# Designing a minibinder for a Bacillus group-specific protein

The target was a group-specific protein from Bacillus, or possibly one domain of it.

Target sequence: MKKVLGAVMSFIFIFMFMGENDAFAKETSENFSFSLEQGESYKWMPGMNDLYLFDHPVNDVTIGAMQYTRDGIEAKVMYELVPLSPLGKSSTKTLTGTYTKQQGKLYFYNIQRGIYVIKVTNLSNGPVSGNFYAFY

Starting binder: DEARRRYIDVSRDVLPPYGDGTAKARAAARYLRQMERADSPETFLRAAYRFLELLEQLKEDHDRQ

Predicted complex (target, then binder):
Amino acid sequence: MKKVLGAVMSFIFIFMFMGENDAFAKETSENFSFSLEQGESYKWMPGMNDLYLFDHPVNDVTIGAMQYTRDGIEAKVMYELVPLSPLGKSSTKTLTGTYTKQQGKLYFYNIQRGIYVIKVTNLSNGPVSGNFYAFY
Amino acid sequence: DEARRRYIDVSRDVLPPYGDGTAKARAAARYLRQMERADSPETFLRAAYRFLELLEQLKEDHDRQ
Repeated sequence: MKKVLGAVMSFIFIFMFMGENDAFAKETSENFSFSLEQGESYKWMPGMNDLYLFDHPVNDVTIGAMQYTRDGIEAKVMYELVPLSPLGKSSTKTLTGTYTKQQGKLYFYNIQRGIYVIKVTNLSNGPVSGNFYAFY
Repeated sequence: DEARRRYIDVSRDVLPPYGDGTAKARAAARYLRQMERADSPETFLRAAYRFLELLEQLKEDHDRQ
């Protein structure tokens, strides 16, 4: 687990060098794995080093996800940025299809400043497994 | 430090709309004050985790209304 955190820090350095002219200091979350039965949801809140703290007035957030099912069932997973502010609104996007060799990407634009959790819901017609990173 | 201040500043924006009428909201405010007064990274992170747990519960309660 501690070694995984080290890998995330190295990834952050790469993004910082590549995006230096942007006003945004991009961060990468830890990888969060899921195994969800049909209709099941789970919420991820990272530790303090990878907290979903979107501290610019307007933020762009990307979820890179892998997802797959068994027995030919189409994978369909909903990813939601849930604000912990009672005044904020959730943003959702759904990734359909199997992603095991390359990430599926979900782009969230115009996300307001705040503290967020990511909720993942299995909309497939069977169990789904996968993992994701958030870039923000 | 700068990261600590960023977390505190955003937390100060997120908490007040919940008010102070519930035990959870009052407890969250106490942990936020502990974050503000923390004199070590360990003390800060401990308070922050408890604050965030309560904040998630406050959000769930709010969304259930």

All structures and binding outcomes described here were predicted by computation, and none was measured in an assay.

## Helix 3 and the target's loops

Design 1 changed the binder's aspartate 20 to threonine and glutamate 56 to lysine. Its predicted hold on the target was firmer than the starting binder's. Glu56 had only grazed the target, whereas Lys56 lay against target Trp44, Leu51 and Leu84, hydrogen-bonded to the Met45 backbone and formed a salt bridge with Asp50. Lysine's long, positively tipped chain probably suited this greasy site with its neighboring acid, although binder Glu60 lost its salt bridge to target Lys43. Position 20 made no steady contact either way. This design became the template, the best binder so far and the basis for further replacements.

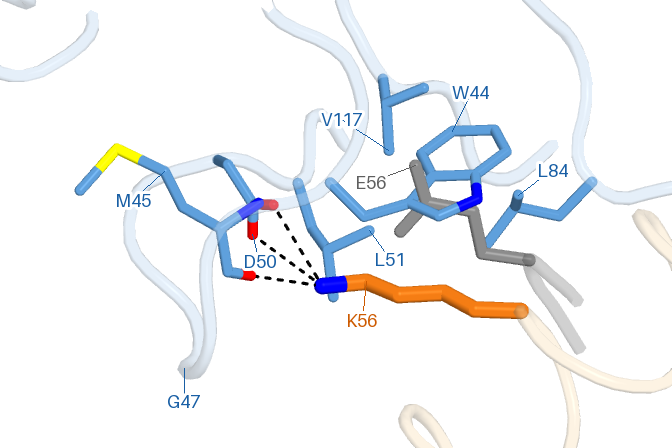
Glutamate 56 to lysine, with the old side chain gray, the new one orange and target residues, including Trp44, Asp50 and Leu84, blue. Dashes in these pictures mark polar contacts in a single prediction; the description keeps to bonds found in a majority of the models.

Design 2 changed tyrosine 18 to serine and lysine 59 to alanine. It was expected to bind far less avidly than the template, which was kept. No reliable pose emerged. Tyr18 and Lys59 had hydrogen-bonded to the target backbone at Leu84 and Pro83, respectively, and the shorter side chains presumably could not reach.

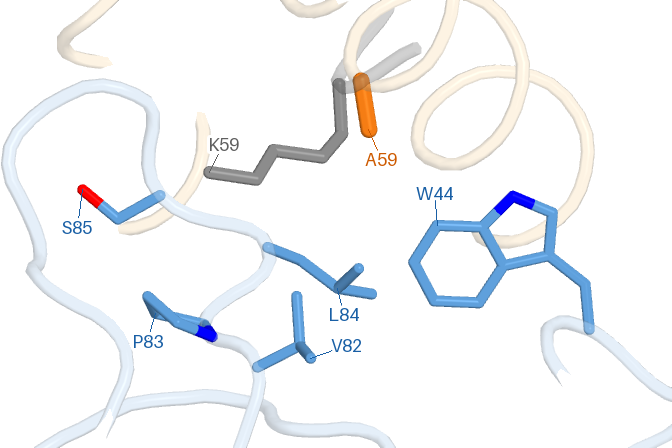
Lysine 59 to alanine, overlaid on the template's pose near target Pro83 and Leu84.

## The first turns of helix 1

Design 3 changed arginine 4 to valine and tyrosine 7 to leucine. The pair amounted to an upgrade in predicted binding. Leu7 kept the tyrosine's contact with target Leu53 and added Phe15, which Val4 also brushed. Compact, nonpolar side chains may have fitted this hydrophobic patch better. Both replacements entered the template.

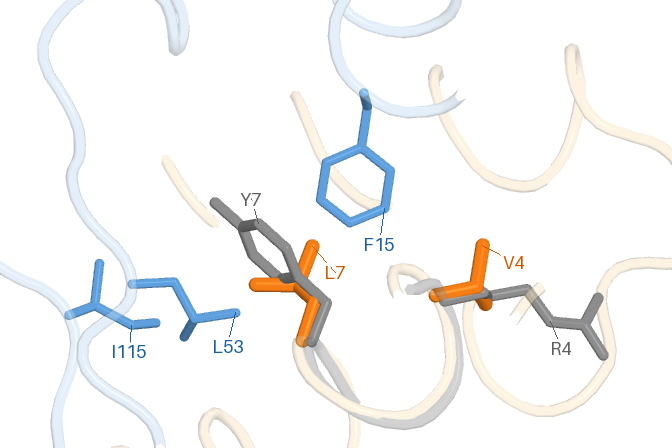
Tyrosine 7 to leucine and arginine 4 to valine near target Phe15 and Leu53, with the old binder overlaid on the new pose.

Design 4 changed alanine 3 to methionine and arginine 6 to tryptophan. Their net effect was to reduce predicted binding, so neither was kept. Trp6 still lay against target Asp55 but, being uncharged, could not preserve arginine's salt bridge. Met3 gave up alanine's packing on target Phe15, and the binder shifted, losing contacts at Val10 and Leu45.

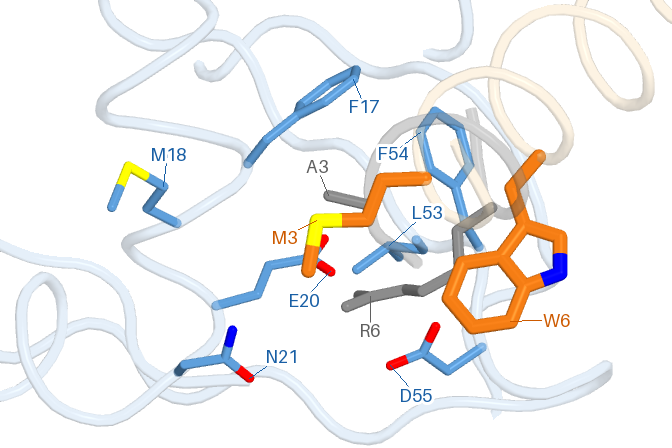
Arginine 6 to tryptophan and alanine 3 to methionine near target Glu20, Asn21 and Asp55.

## The two flanks of the interface

Design 5 changed leucine 45 to isoleucine and lysine 59 to tyrosine. In predicted binding, the template had a large advantage and was retained. The variant had no dependable pose. Leu45 had rested on the target's helix around Val8, while Lys59 had reached the Pro83 backbone, a task for which a rigid ring may have been ill suited.

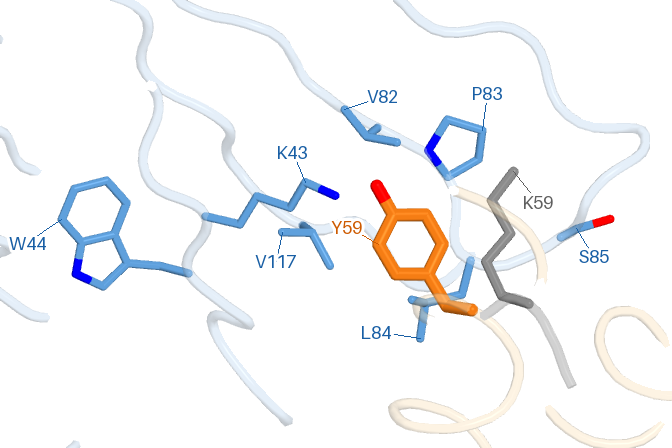
Lysine 59 to tyrosine near target Trp44, Pro83 and Leu84.

Design 6 changed leucine 7 to asparagine and lysine 59 to arginine. Its modelled hold was far looser than the template's, and it was discarded. Polar Asn7 kept target Phe15 but lost Leu53. Arg59 lost target Trp44, yet kept the Pro83 backbone hydrogen bond and added another at Ser85. Extra hydrogen bonding apparently did not compensate for lost packing.

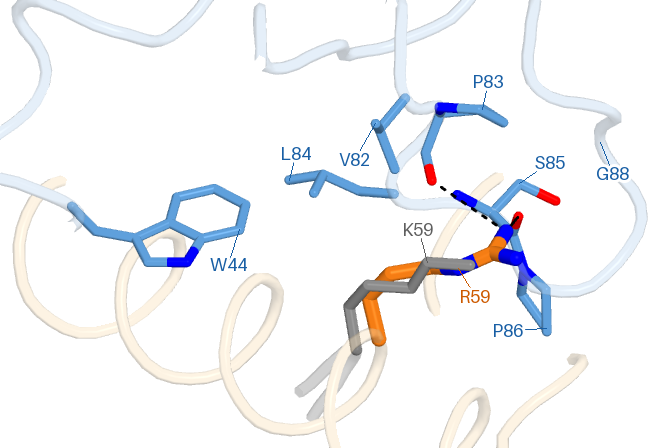
Lysine 59 to arginine near target Pro83, Leu84 and Ser85.

Design 7 changed proline 17 to alanine and leucine 45 to glutamine. It was expected to bind about as avidly as the template, which stayed in place. Ala17 covered target Pro86 and Leu87 as proline had, and Gln45 retained Val8, Met9 and Ile12, losing Phe11. Both positions seemed fairly tolerant.

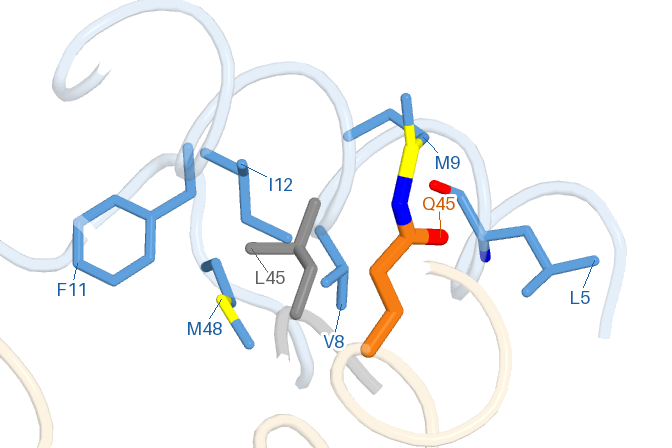
Leucine 45 to glutamine near target Val8, Met9, Phe11 and Ile12.

Design 8 changed arginine 6 to tyrosine and lysine 59 to asparagine. This was a severe downgrade in computed binding and was dropped. The binder could not be placed with confidence. Tyrosine lacked the charge to pair with target Asp55, and asparagine probably lacked the length to reach Pro83.

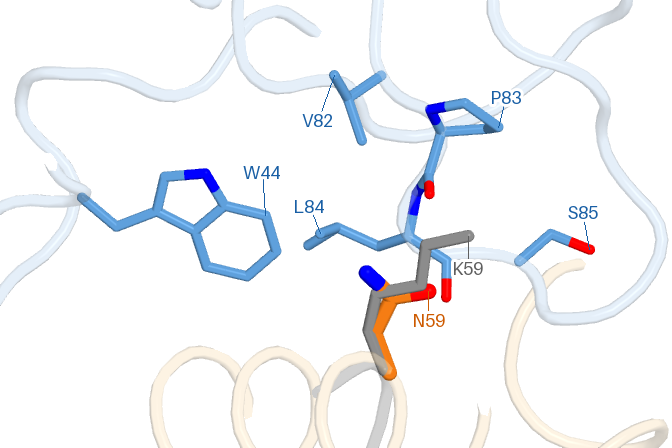
Lysine 59 to asparagine, overlaid on the template's pose near target Trp44 and Pro83.

Design 9 changed alanine 3 to lysine and tyrosine 18 to isoleucine. Together they sharply reduced predicted binding, and the template stood. The pose was uncertain, but the replacements put a charge where alanine had met target Phe15 and removed the side-chain hydroxyl available for bonding to the Leu84 backbone.

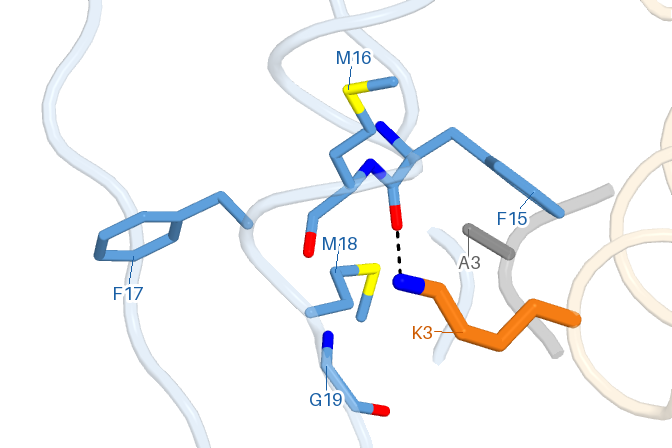
Alanine 3 to lysine near target Phe15, Met16 and Phe17.

Design 10 changed proline 17 to arginine and lysine 59 to arginine. The binding prediction favored the template by a wide margin, so it was kept. No convincing pose was found. Two bulky, charged groups may have crowded the target's Pro83 to Leu87 stretch, where the original residues had packed.

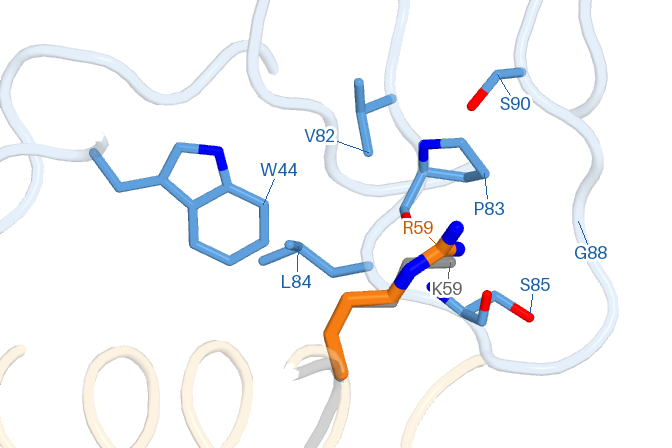
Lysine 59 to arginine, overlaid on the template's pose near target Pro83, Leu84 and Ser85.

Design 11 changed leucine 7 to arginine and valine 14 to tryptophan. Its predicted hold was much looser than the template's, and it was set aside. With no trustworthy pose, the likely causes were a charge beside target Phe15 and Leu53, or excess bulk where Val14 had met Leu84 and Ser85.

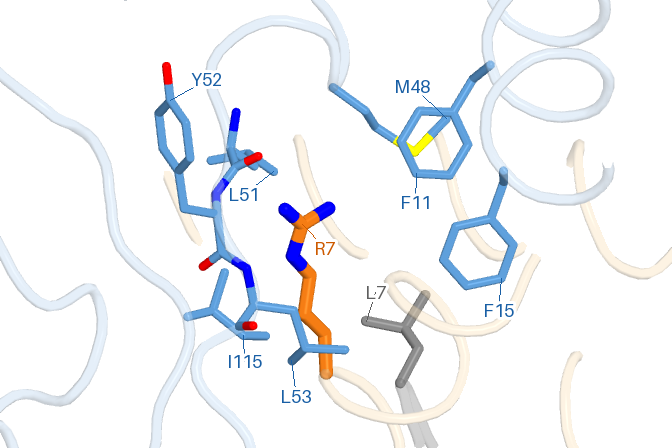
Leucine 7 to arginine, overlaid on the template's pose near target Phe15, Leu53 and Ile115.

Design 12 changed leucine 45 to phenylalanine and alanine 48 to proline. It was expected to bind about as avidly as the template and was not adopted. Phe45 made no steady contact and binder Leu7 lost target Leu53, while Pro48 picked up target Phe15. The packing at position 45 therefore appeared dispensable.

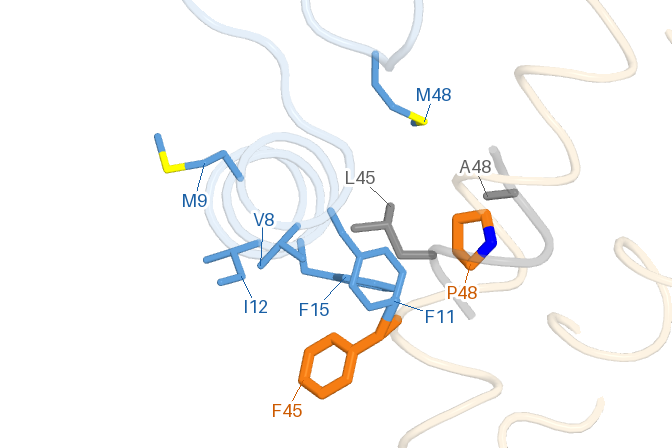
Leucine 45 to phenylalanine and alanine 48 to proline near target Val8, Phe15 and Met48.

## Around the target's Arg113 and Gly47

Design 13 changed valine 10 to leucine and tyrosine 49 to arginine. The pair was an upgrade in predicted binding and joined the template. Leu10 touched the same target residues as valine: Leu53, Asp55, Arg113, Gly114 and Ile115. Arg49 only skimmed target Gly47 and Met48, and binder Leu52 and Glu53 also lost contacts. The contacts did not explain the gain, although leucine may have filled its site better and generally favors helices more than valine does.

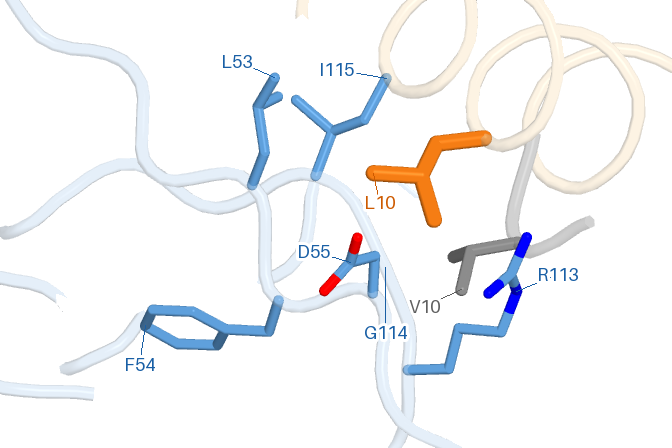
Valine 10 to leucine near target Leu53, Arg113 and Ile115.

Design 14 changed glutamate 2 to leucine, arginine 6 to alanine and lysine 59 to leucine. These greatly reduced predicted binding and were rejected. No reliable pose remained. Glu2 had made no steady contact, but Arg6 had formed salt bridges with target Glu27 and Asp55, and Lys59 had bonded to the Pro83 backbone. Nonpolar side chains could supply neither interaction.

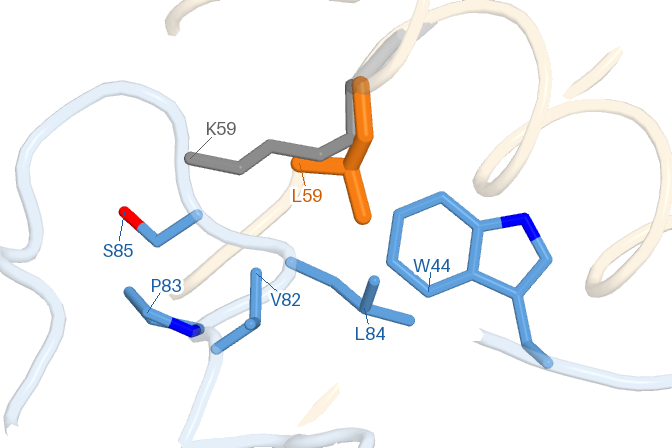
Lysine 59 to leucine, overlaid on the template's pose near target Pro83 and Leu84.

Design 15 changed alanine 3 to isoleucine, tyrosine 18 to lysine and leucine 52 to isoleucine. In computed binding, the template was far ahead and remained in use. The variant's placement was uncertain. Ala3 had scarcely touched the target, so the likelier losses were Tyr18's ring against target Pro86 and Leu52's fit against Met48 and Leu51.

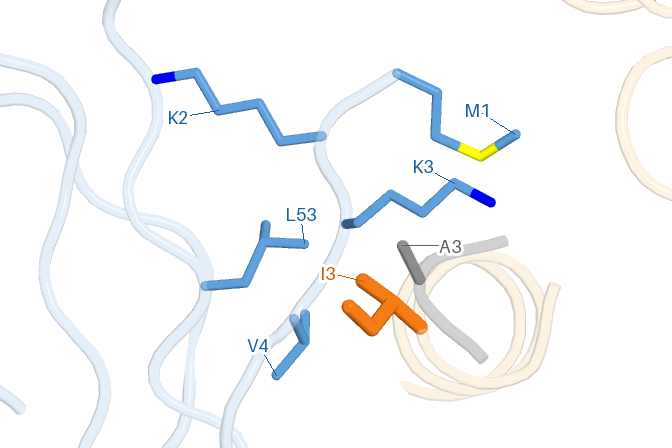
Alanine 3 to isoleucine, overlaid on the template's pose near target Val4 and Leu53.

Design 16 changed serine 11 to threonine and glutamate 53 to threonine. Its predicted hold was far looser than the template's, and it was abandoned. The contacts offered no explanation: position 11 still grazed target Ile115, while Thr53 gained packing on Pro46 and a hydrogen bond to the Gly47 backbone.

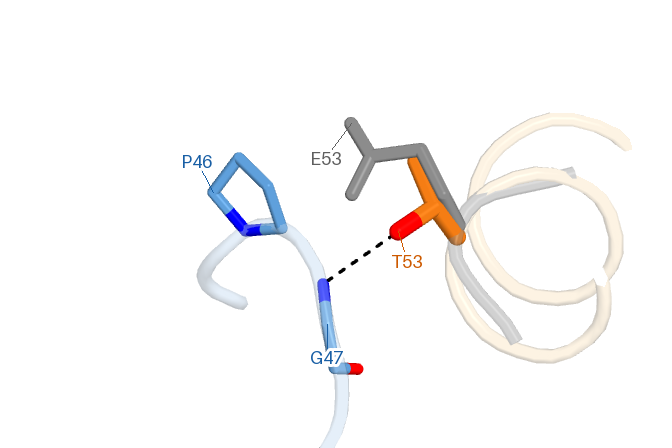
Glutamate 53 to threonine near target Pro46 and Gly47, with the old binder overlaid on the new pose.

Design 17 changed valine 4 to arginine, leucine 7 to arginine and aspartate 13 to glutamate. It was expected to bind far less avidly than the template, which was unchanged. No credible pose emerged. Val4 had lacked steady contacts, and Glu13 preserved the charge facing target Arg113. Suspicion thus fell on Arg7, again a charge beside target Leu53.

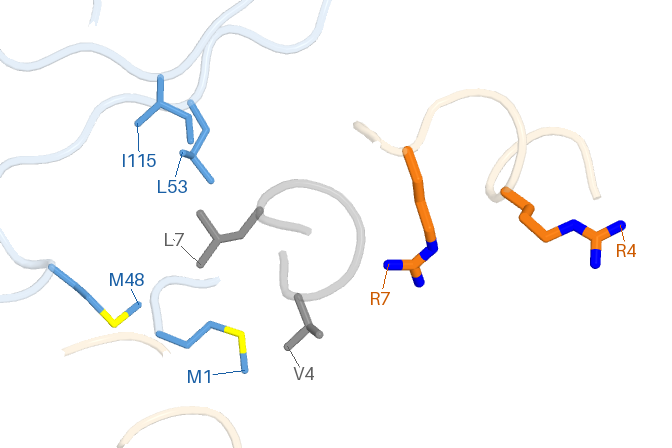
Leucine 7 to arginine and valine 4 to arginine, overlaid on the template's pose near target Met48, Leu53 and Ile115.

Design 18 changed glutamate 2 to isoleucine, aspartate 13 to glutamate and glutamate 53 to aspartate. The set was an upgrade in predicted binding and became the template. The pose shifted, and the longer Glu13 packed against target Arg113 while keeping the salt bridge. Asp53 packed on target Pro46 and bonded to the Gly47 backbone, but Thr53 had done likewise, so those contacts alone could not account for the gain. Ile2 made no steady contact.

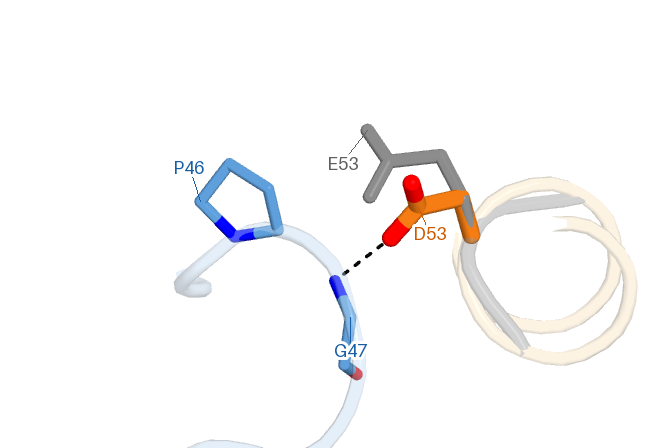
Glutamate 53 to aspartate near target Pro46 and Gly47, with the old binder overlaid on the new pose.

## What the target wants from a binder

Design 18 was the best overall, combining the replacements from designs 1, 3 and 13 with its own. Its interface was modelled with confidence, and its predicted binding was far better than the starting binder's.

Final binder: DIAVRRLIDLSREVLPPYGTGTAKARAAARYLRQMERADSPETFLRAARRFLDLLKQLKEDHDRQ

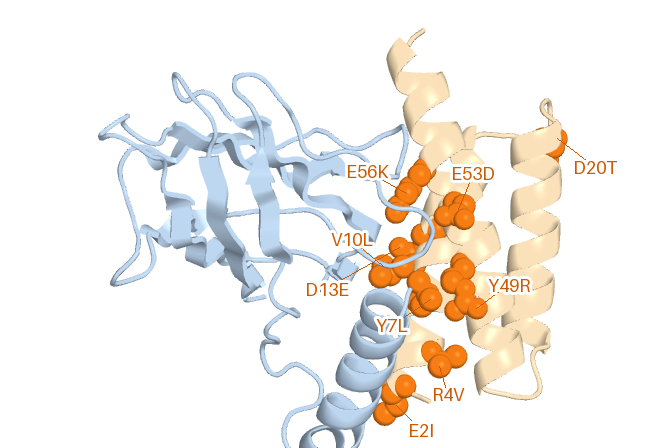
The final complex, with the target pale blue, the binder pale orange and side chains that differ from the start shown as orange spheres.

Because replacements always came in groups, each individual preference remains an inference. On helix 1, the predictions favored leucines at 7 and 10 against target Leu53, flanked by complementary charges: Arg6 for target Glu27 and Asp55, and Glu13 for target Arg113. Binder Val14 and Tyr18 met the target's Leu84 to Pro86 stretch, with tyrosine offering both packing and a hydrogen bond.

On helix 3, they favored Leu52 against target Met48 and Leu51, Lys56 reaching target Asp50, and Lys59 bonding to the target's Pro83 backbone. Binder positions 17 and 45 tolerated some variation.

The predictions argued against polar or charged side chains at binder position 7, removing the charge at 6, and replacing Tyr18 or Lys59. Every design that altered either of those last two fared far worse, even when arginine preserved the charge at 59.